Mutating a nanobody against a lipocalin-like protein

The target is a lipocalin-like domain-containing protein from Flavobacteriaceae: MKTRNFLYVLALSFGLFAATSCSNDDNDGETIVPIQGKYSLSKTGTIVNGQEVLIDAAENQSGCSKDYLELKLSNVAIIGDYGAGCTLTEATGTYVRSHNDLTITINNASTTSDIMNLTNKELKLKDKTTGEITVYTR

The binder starts as this nanobody: ELQLVESGGGLVQAGGSLTVSCAASGRTISFDTLGWSRQAPGKERELVAVIFSGGFTRYADTVKGRFTISRDNAKNTLYLQMNSLKPEDTAMYYCAARGRLGLGVDYWGQGTQVTVSG

Co-folded model of the target and the binder:
């Protein structure tokens, strides 16, 4: 009956108390950084013993352009994979963002990730099923 | 198109060992995130082991220390070595591959039955 992704808590802890009353004068990206863009695959990894372990993405073939994820304004997602001989294969699907969740659907199969970081230069995702962390840059 | 075919299931005594295999065809799986899931009768399918594109592995707590996932790129094949098997490990075991970039489409095999008696 219940869906099984358990997302416990690693609720992002805030910080803190307004007691400091520090002005939040420079909250870069805090509420309105657009997720749309074309992102190059940079690093992959997972959490080991409570720590992120990230390495350069092995999927990026040496001598080729980087694999990419493009999220368009029309809710279209395009995935580009440069394989052997730098031959590009693309897949097209859709995406939906709901708060800190990003769901990408291709050929009726969906993958949902936590958006762990989104800035003007980085999109960092953690797959809710496998725990794989993927870092994209733009 | 990627196709996955599991084999190697069977009946084994509690405490025994078994390796199940998943042969991939249609494309190379050398850098994919790959996994094994299992489904026992009347239960939901659960992820048992995953090997990530960078070679890291993760296991469900119920199998950690007993099961080992591995990939043989020359044979385009994923394996699950299962040791110290328990009756609770009885299930249909499914191989799966994530879509490109770890996103979107999952590819699944038909499953291979593992039955642990005793």
């Amino acid at each position: 009956m219940k869906t099984r992704n358990f997302l416990y808590v690693l609720a992002l802890s805030f910080g803190l108390f307004a007691a400091t009353s520090c002005s939040n004068d420079d909250n870069d990206g805090e509420t309105i950084v657009p997720i749309q863009g074309k992102y190059s695959l940079s690093k992959t990894g997972t959490i080991v013993n409570g720590q992120e372990v990230l390495i350069d993405a092995a999927e990026n073939q040496s001598g080729c352009s980087k694999d990419y994820l493009e999220l368009k304004l029309s809710n279209v997602a395009i995935i580009g994979d440069y394989g052997a001989g730098c031959t590009l294969t693309e897949a097209t699907g859709t995406y939906v963002r709901s708060h800190n969740d990003l769901t990408i659907t291709i050929n009726n199969a969906s993958t949902t990730s936590d958006i762990m970081n989104l800035t003007n230069k980085e999109l960092k995702l953690k797959d809710k099923t496998t725990g794989e962390i993927t870092v994209y840059t733009r | 198109e990627l196709q996955l075919v599991e084999s190697g299931g069977g009946l084994v005594q509690a405490g025994g060992s078994l390796t199940v295999s998943c042969a991939a065809s249609g494309r190379t799986i050398s850098f994919d995130t790959l996994g094994w899931s299992r489904q026992a009768p009347g239960k939901e399918r659960e992820l048992v082991a995953v090997i990530f594109s960078g070679g890291f592995t993760r296991y469900a707590d119920t199998v950690k220390g007993r099961f080992t996932i591995s990939r043989d790129n020359a044979k385009n094949t994923l394996y699950l070595q299962m040791n110290s098997l328990k009756p609770e490990d009885t299930a249909m075991y499914y191989c799966a591959a994530r879509g490109r970039l770890g996103l979107g489409v999952d590819y699944w095999g038909q499953g291979t039955q593992v039955t642990v008696s005793g």

The site lies mostly on the target's strands and extends into neighbouring loops. It offers acidic side chains (E59, D67, D81, D127, E132), a hydrophobic patch at I79, I104 and I106, and another surface around T46, V53 and I55. Initially, the binder's CDR3 sets L101, L103 and V105 on the hydrophobic patch, with R98 and R100 pairing with target D127 and D81, while CDR2 covers the T46 surface.

Numbering runs sequentially along each chain, without an antibody scheme. All structures and outcomes here are computed predictions, untested by experiment. Each mutant is made from, and compared with, the best design so far, the incumbent.

The first mutant combines R100E, L101I, L103W and G104F, and predicted binding is greatly reduced. It cannot be placed reliably, so only the old contacts guide us. R100E puts an acid where arginine paired with target D81, and the new aromatics may crowd target I104 and T111, but these effects cannot be separated.

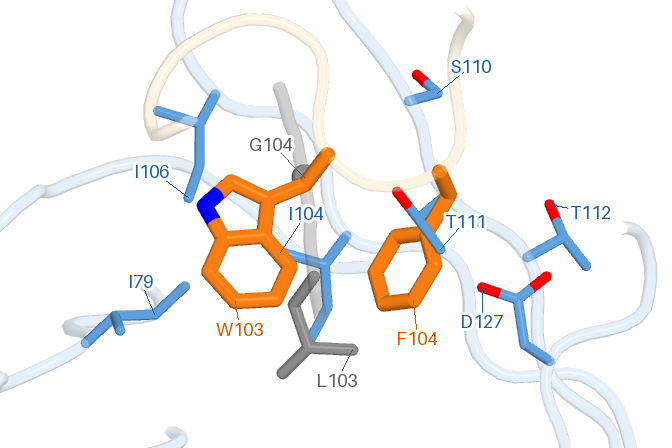
G104F and L103W, laid onto the earlier pose near target I79, I104, I106 and T111, with old side chains gray, new ones orange and target residues blue. The close-ups each come from a single predicted structure, whose polar contacts are dashed; the text counts only contacts that most of the models share.

L103S alone reduces predicted binding. The leucine rests against target I104, and serine is probably too small and polar to fill that role, though the mutant has no dependable pose to confirm it.

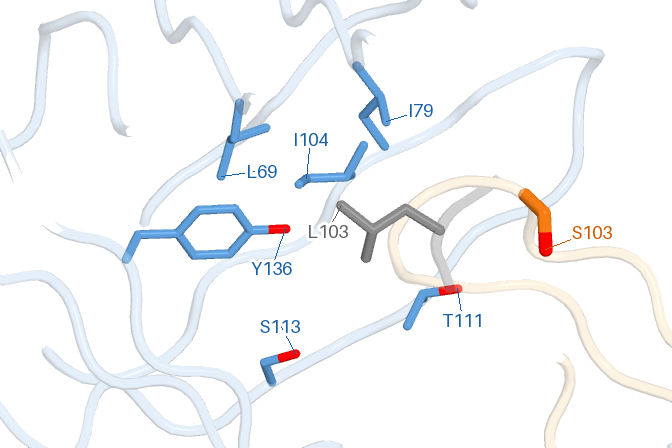
L103S beside target L69, I79, I104 and Y136.

With D106Q, predicted binding is improved, and this mutant becomes the incumbent. The aspartate only grazed target A109 and the glutamine holds no lasting contact, so local contacts do not explain the gain. Removing a negative charge may suit this acidic site. The binder also shifts: R98 gains a salt bridge to target E132 and F56 reaches target V48, while S53 lets go of target E59.

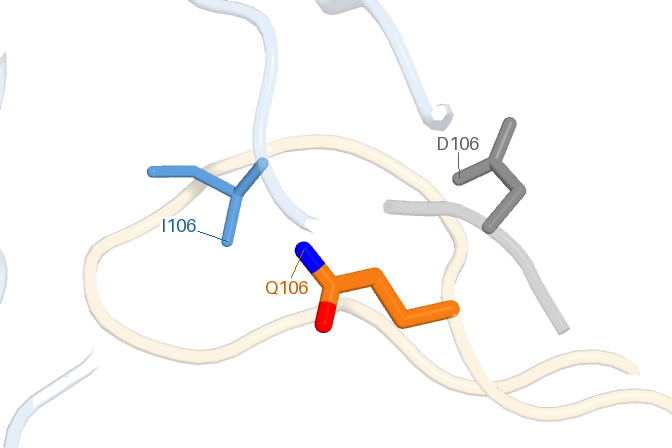
D106Q near target I106.

Adding T33Y, G102Y and G104H reduces predicted binding sharply. In the incumbent, T33 hydrogen-bonds to target E132, G102 lies close to target E59 and T111, and the G104 backbone bonds to that same threonine. Rings may not fit in all these places at once, but the mutant's placement is too uncertain to tell.

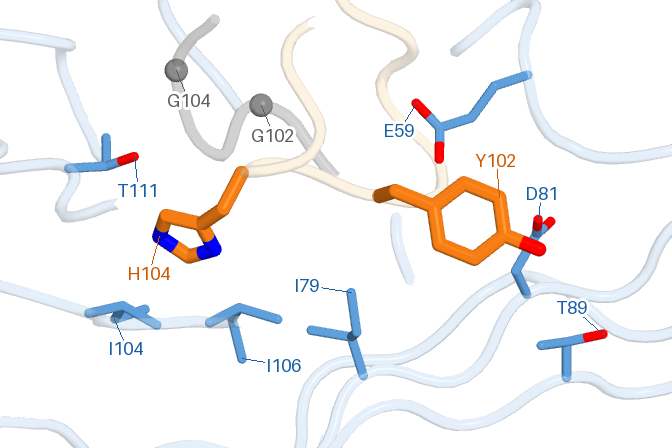
G104H and G102Y, laid onto the earlier pose near target E59, I79, I104 and T111.

For T33K, R98Y, R100N and G102L together, predicted binding is again much reduced, and no convincing pose emerges. The mutant gives up R98's salt bridges to target E59 and E132 and R100's to target D81. Losing both arginines is a plausible cause, despite the added lysine.

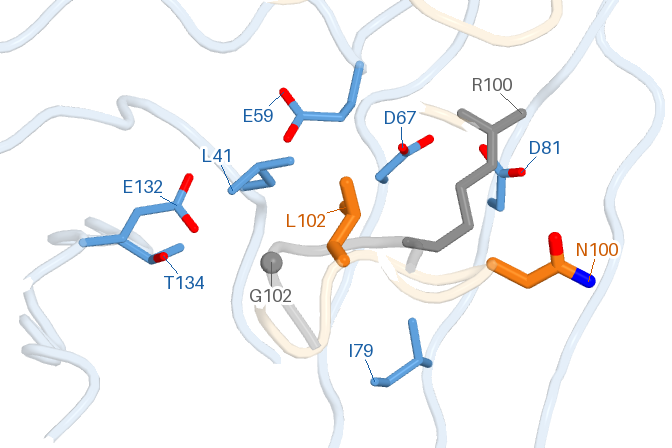
G102L and R100N among target E59, D67, D81 and E132.

The combination F52L, R58N, L101P and G104P improves predicted binding, and all four mutations are carried forward. L52 keeps the packing on target T46 and E132, and N58 keeps the hydrogen bond to the target's T130 backbone. L101 had been lying among target L41, L69, I79 and Y136, whereas P101 meets target T44, E59 and E132. P104 trades glycine's backbone hydrogen bond for packing across target I104, I106 and A109 to T111. Binder S53 also gains hydrogen bonds to target T44, E59 and E132. The prolines may stiffen CDR3 in a fitting shape, though no single mutation can be credited.

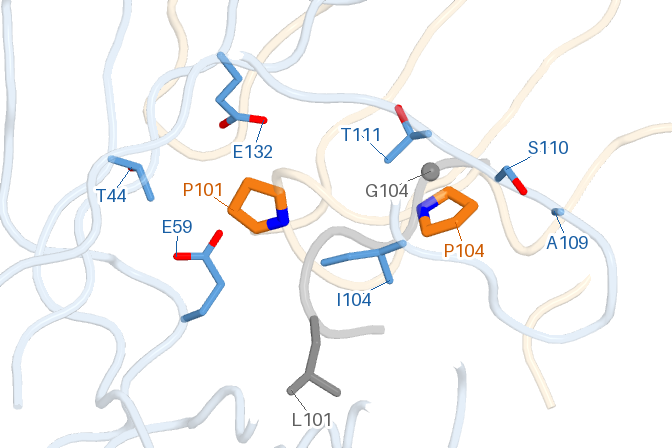
L101P and G104P near target T44, E59, I104 and T111, with the old binder laid onto the new pose.

Predicted binding is strongly reduced by L52R, N58S, R98N and R100Y. R52 does form salt bridges with target E59 and E132, but S58 and N98 disengage, and Y100 lies against target D81 without balancing its charge. The pose shifts, and T33 loses target E132. The new ion pairs apparently cannot make up for what is lost.

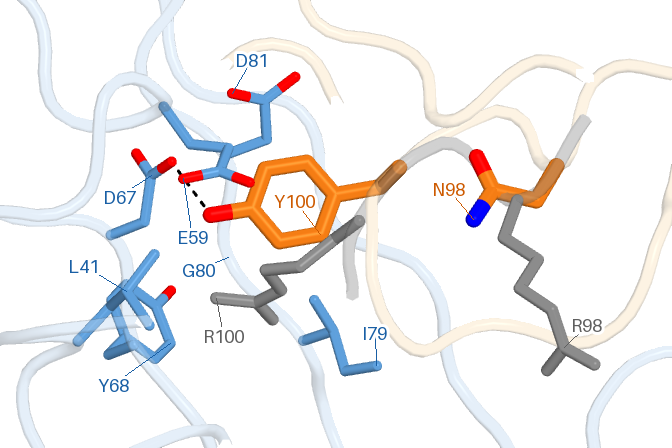
R100Y and R98N, with target E59, D67, I79 and D81.

The mutant carrying L52Q, P104V and V105L also has greatly reduced predicted binding. Of the proline's broad footprint, V104 retains only target A109. Q52 loses target T46, and L105 merely brushes target T130 as the binder moves. Thinner packing in both loops is a likely explanation.

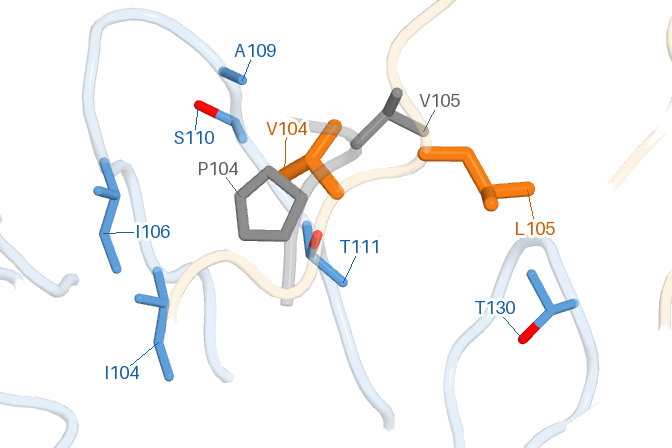
P104V and V105L, with target I104, I106, A109 and T130.

L103S, now on the proline-containing incumbent, reduces predicted binding. Here the leucine nestles against target I79, I104 and I106, while serine hardly reaches the patch. As a lone mutation, it is good evidence that the model favors hydrophobic packing at this position.

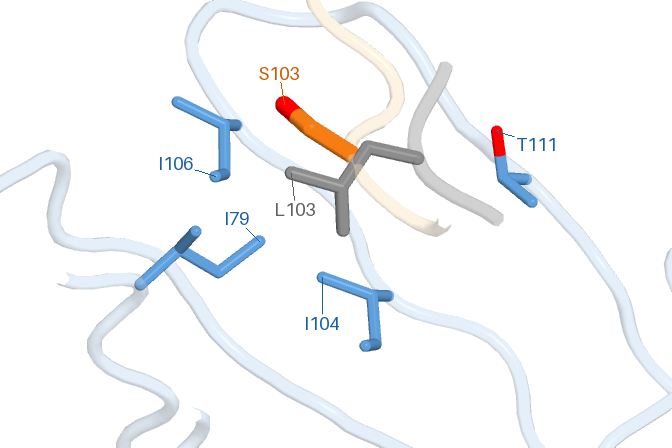
L103S facing target I79, I104, I106 and T111.

Together, V50T, R100G and P101N reduce predicted binding severely, leaving no trustworthy pose. Polar residues replace the valine on target T130 and the proline on target T44, E59 and E132. Glycine removes the salt bridge to target D81 and, with the neighbouring proline gone, may leave CDR3 too flexible.

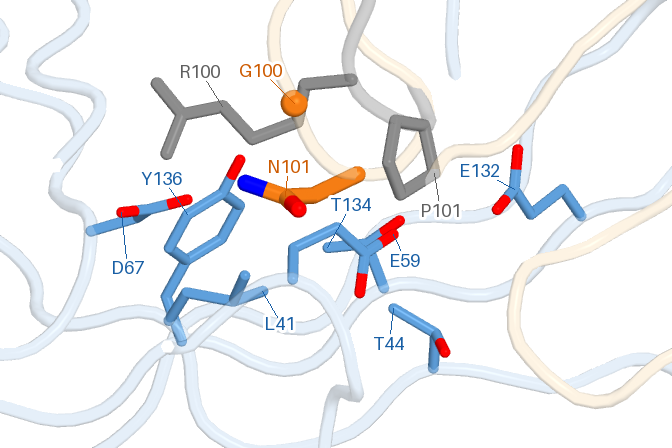
P101N and R100G near target T44, E59, D67 and E132.

With S53R, F56Y, R98Q and L103F, predicted binding is reduced. The new contacts look reasonable: R53 pairs with target E59 and E132, Y56 keeps the phenylalanine's partners, and F103 covers the isoleucine patch plus target L69. However, Q98 offers target D127 a hydrogen bond in place of a salt bridge, and binder N58 and Q106 lose their bonds to target T130 and N107. Those losses may outweigh the gains.

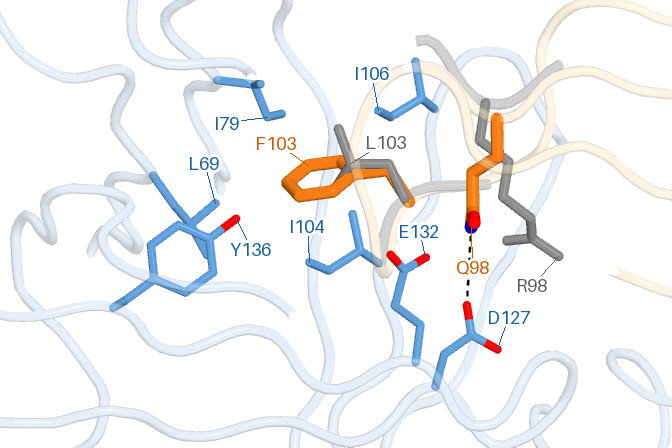
L103F and R98Q, with target L69, I79, I104, I106 and D127.

F31V, R100L and P104L bring a large reduction in predicted binding. V31 still touches target A58, so the CDR3 changes look more consequential. L100 contacts target I79 but gives up arginine's bonds to target D81 and the Y68 backbone, and L104 leaves the proline's site for target T130.

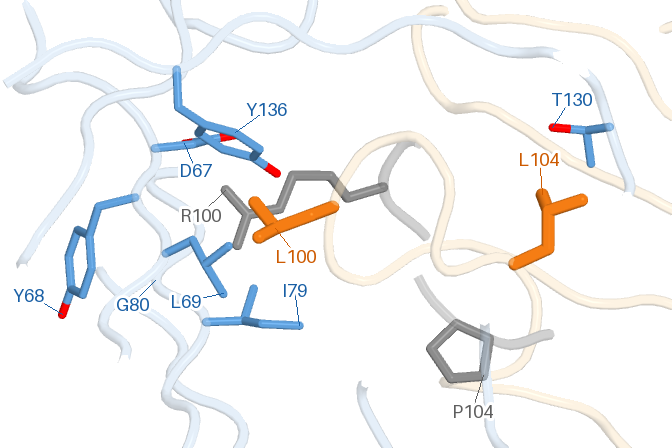
R100L and P104L, with target Y68, I79 and T130.

When G54M, R98S, R100N and G102M are combined, predicted binding is greatly reduced. Both methionines find partners, M54 on target G45, V53 and I55, and M102 on target L125 and Y136. Yet the salt bridges to target D127 and D81 disappear and the binder shifts, suggesting that extra hydrophobic contact is a poor substitute for the arginines.

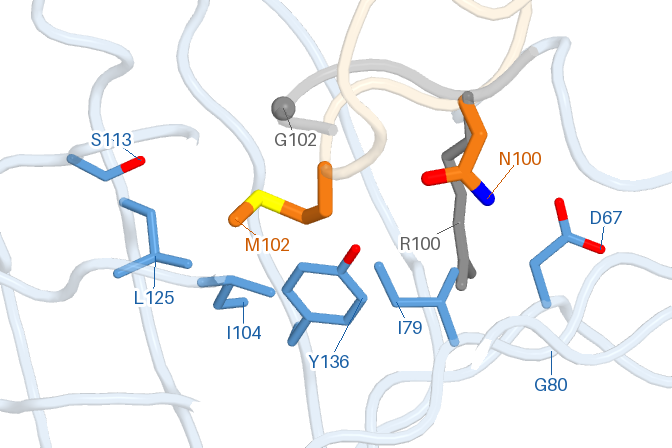
R100N and G102M near target D67, I79, L125 and Y136.

T33H, R100M and G102H likewise leave predicted binding much reduced. H33 bonds to target E59 instead of E132, and H102 hydrogen-bonds to target Y136. M100 lies on target D67, I79 and Y136 but cannot form the salt bridge to D81. The altered pose also pulls binder L47, V50 and L52 off target T129, T130 and T46, so the cost may be spread across the interface.

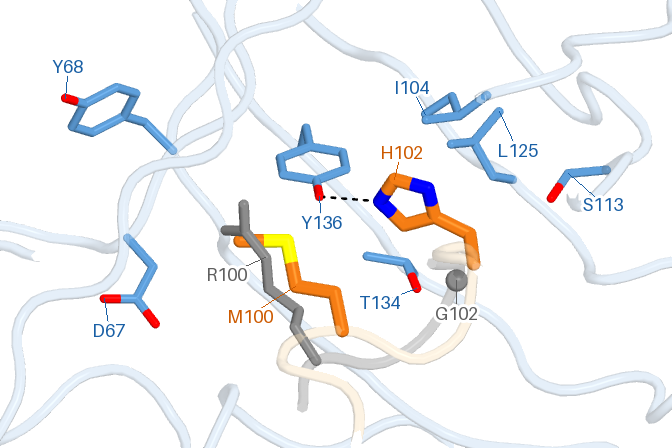
R100M and G102H near target D67, L125, T134 and Y136.

With F31R, G102N and L103S, predicted binding is improved, making this the new incumbent. Where F31 simply rested on target A58, R31 hydrogen-bonds to that residue's backbone and to target Q61. N102 replaces glycine's glancing contacts with packing and hydrogen bonds at target T134 and Y136. S103 still makes little contact. Since L103S alone was unfavorable on the same incumbent, the gain probably comes from R31, N102 or both.

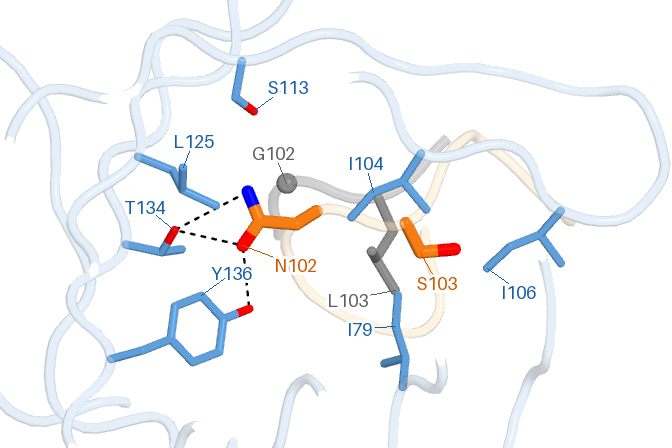
G102N and L103S among target I79, I106, T134 and Y136.

Introducing P101A, N102G and S103Y reduces predicted binding sharply, so the incumbent stands. Y103 restores packing on target I79 and I106, but G102 loses the hydrogen bonds to target T134 and Y136, and A101 no longer touches T134. This fits a role for N102, although losing the proline or adding the tyrosine could also contribute.

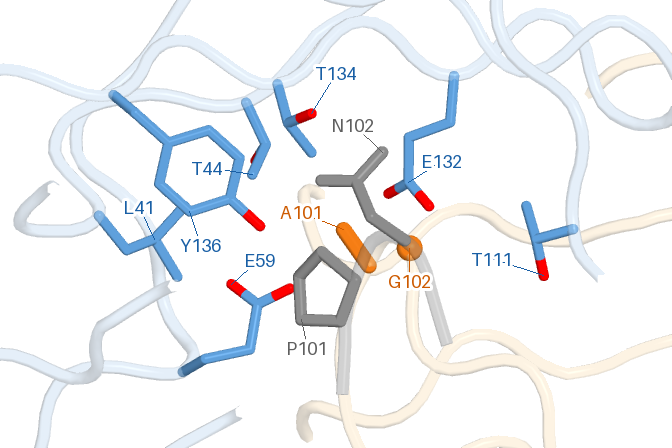
P101A and N102G near target E59, E132, T134 and Y136.

The best design carries F31R, F52L, R58N, L101P, G102N, L103S, G104P and D106Q, and its predicted binding is greatly improved over the start, with a confidently modelled interface: ELQLVESGGGLVQAGGSLTVSCAASGRTISRDTLGWSRQAPGKERELVAVILSGGFTNYADTVKGRFTISRDNAKNTLYLQMNSLKPEDTAMYYCAARGRPNSPVQYWGQGTQVTVSG

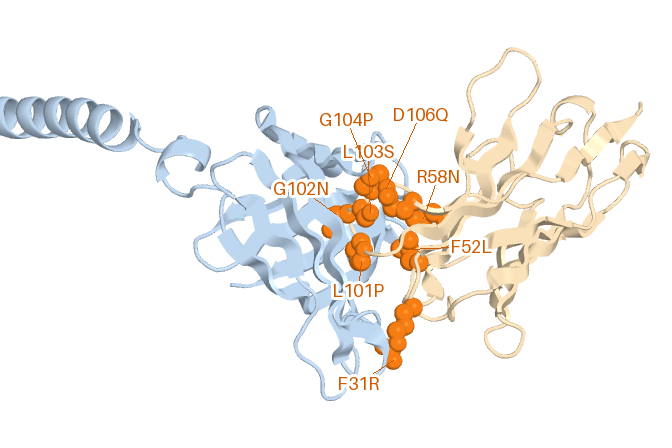
The whole final complex, with the target pale blue, the binder pale orange and side chains that differ from the start as orange spheres.

The predictions favor a binder that meets this target's acids with CDR3 arginines: R98 at target D127, and R100 at target D67 and D81. Every mutant replacing either has reduced predicted binding, though always alongside other mutations. The rest of that loop does best with proline at 101 against target E59 and T134, asparagine at 102 for the hydroxyl-bearing target T134 and Y136, and proline at 104 over target I106 and A109 to T111. Neutral glutamine is preferred to aspartate at binder position 106. At 103, leucine beats serine in both direct comparisons, so restoring it in the best design is a reasonable but untested idea.

Outside CDR3, the favored design uses R31, T33, S53 and N58 for hydrogen bonds, and hydrophobic L47, V50, L52 and F56 to cover the target around T129, T130, T46 and V53. The predictions argue against trading the arginines for extra packing, removing the prolines, or loading several bulky residues into the small positions at once.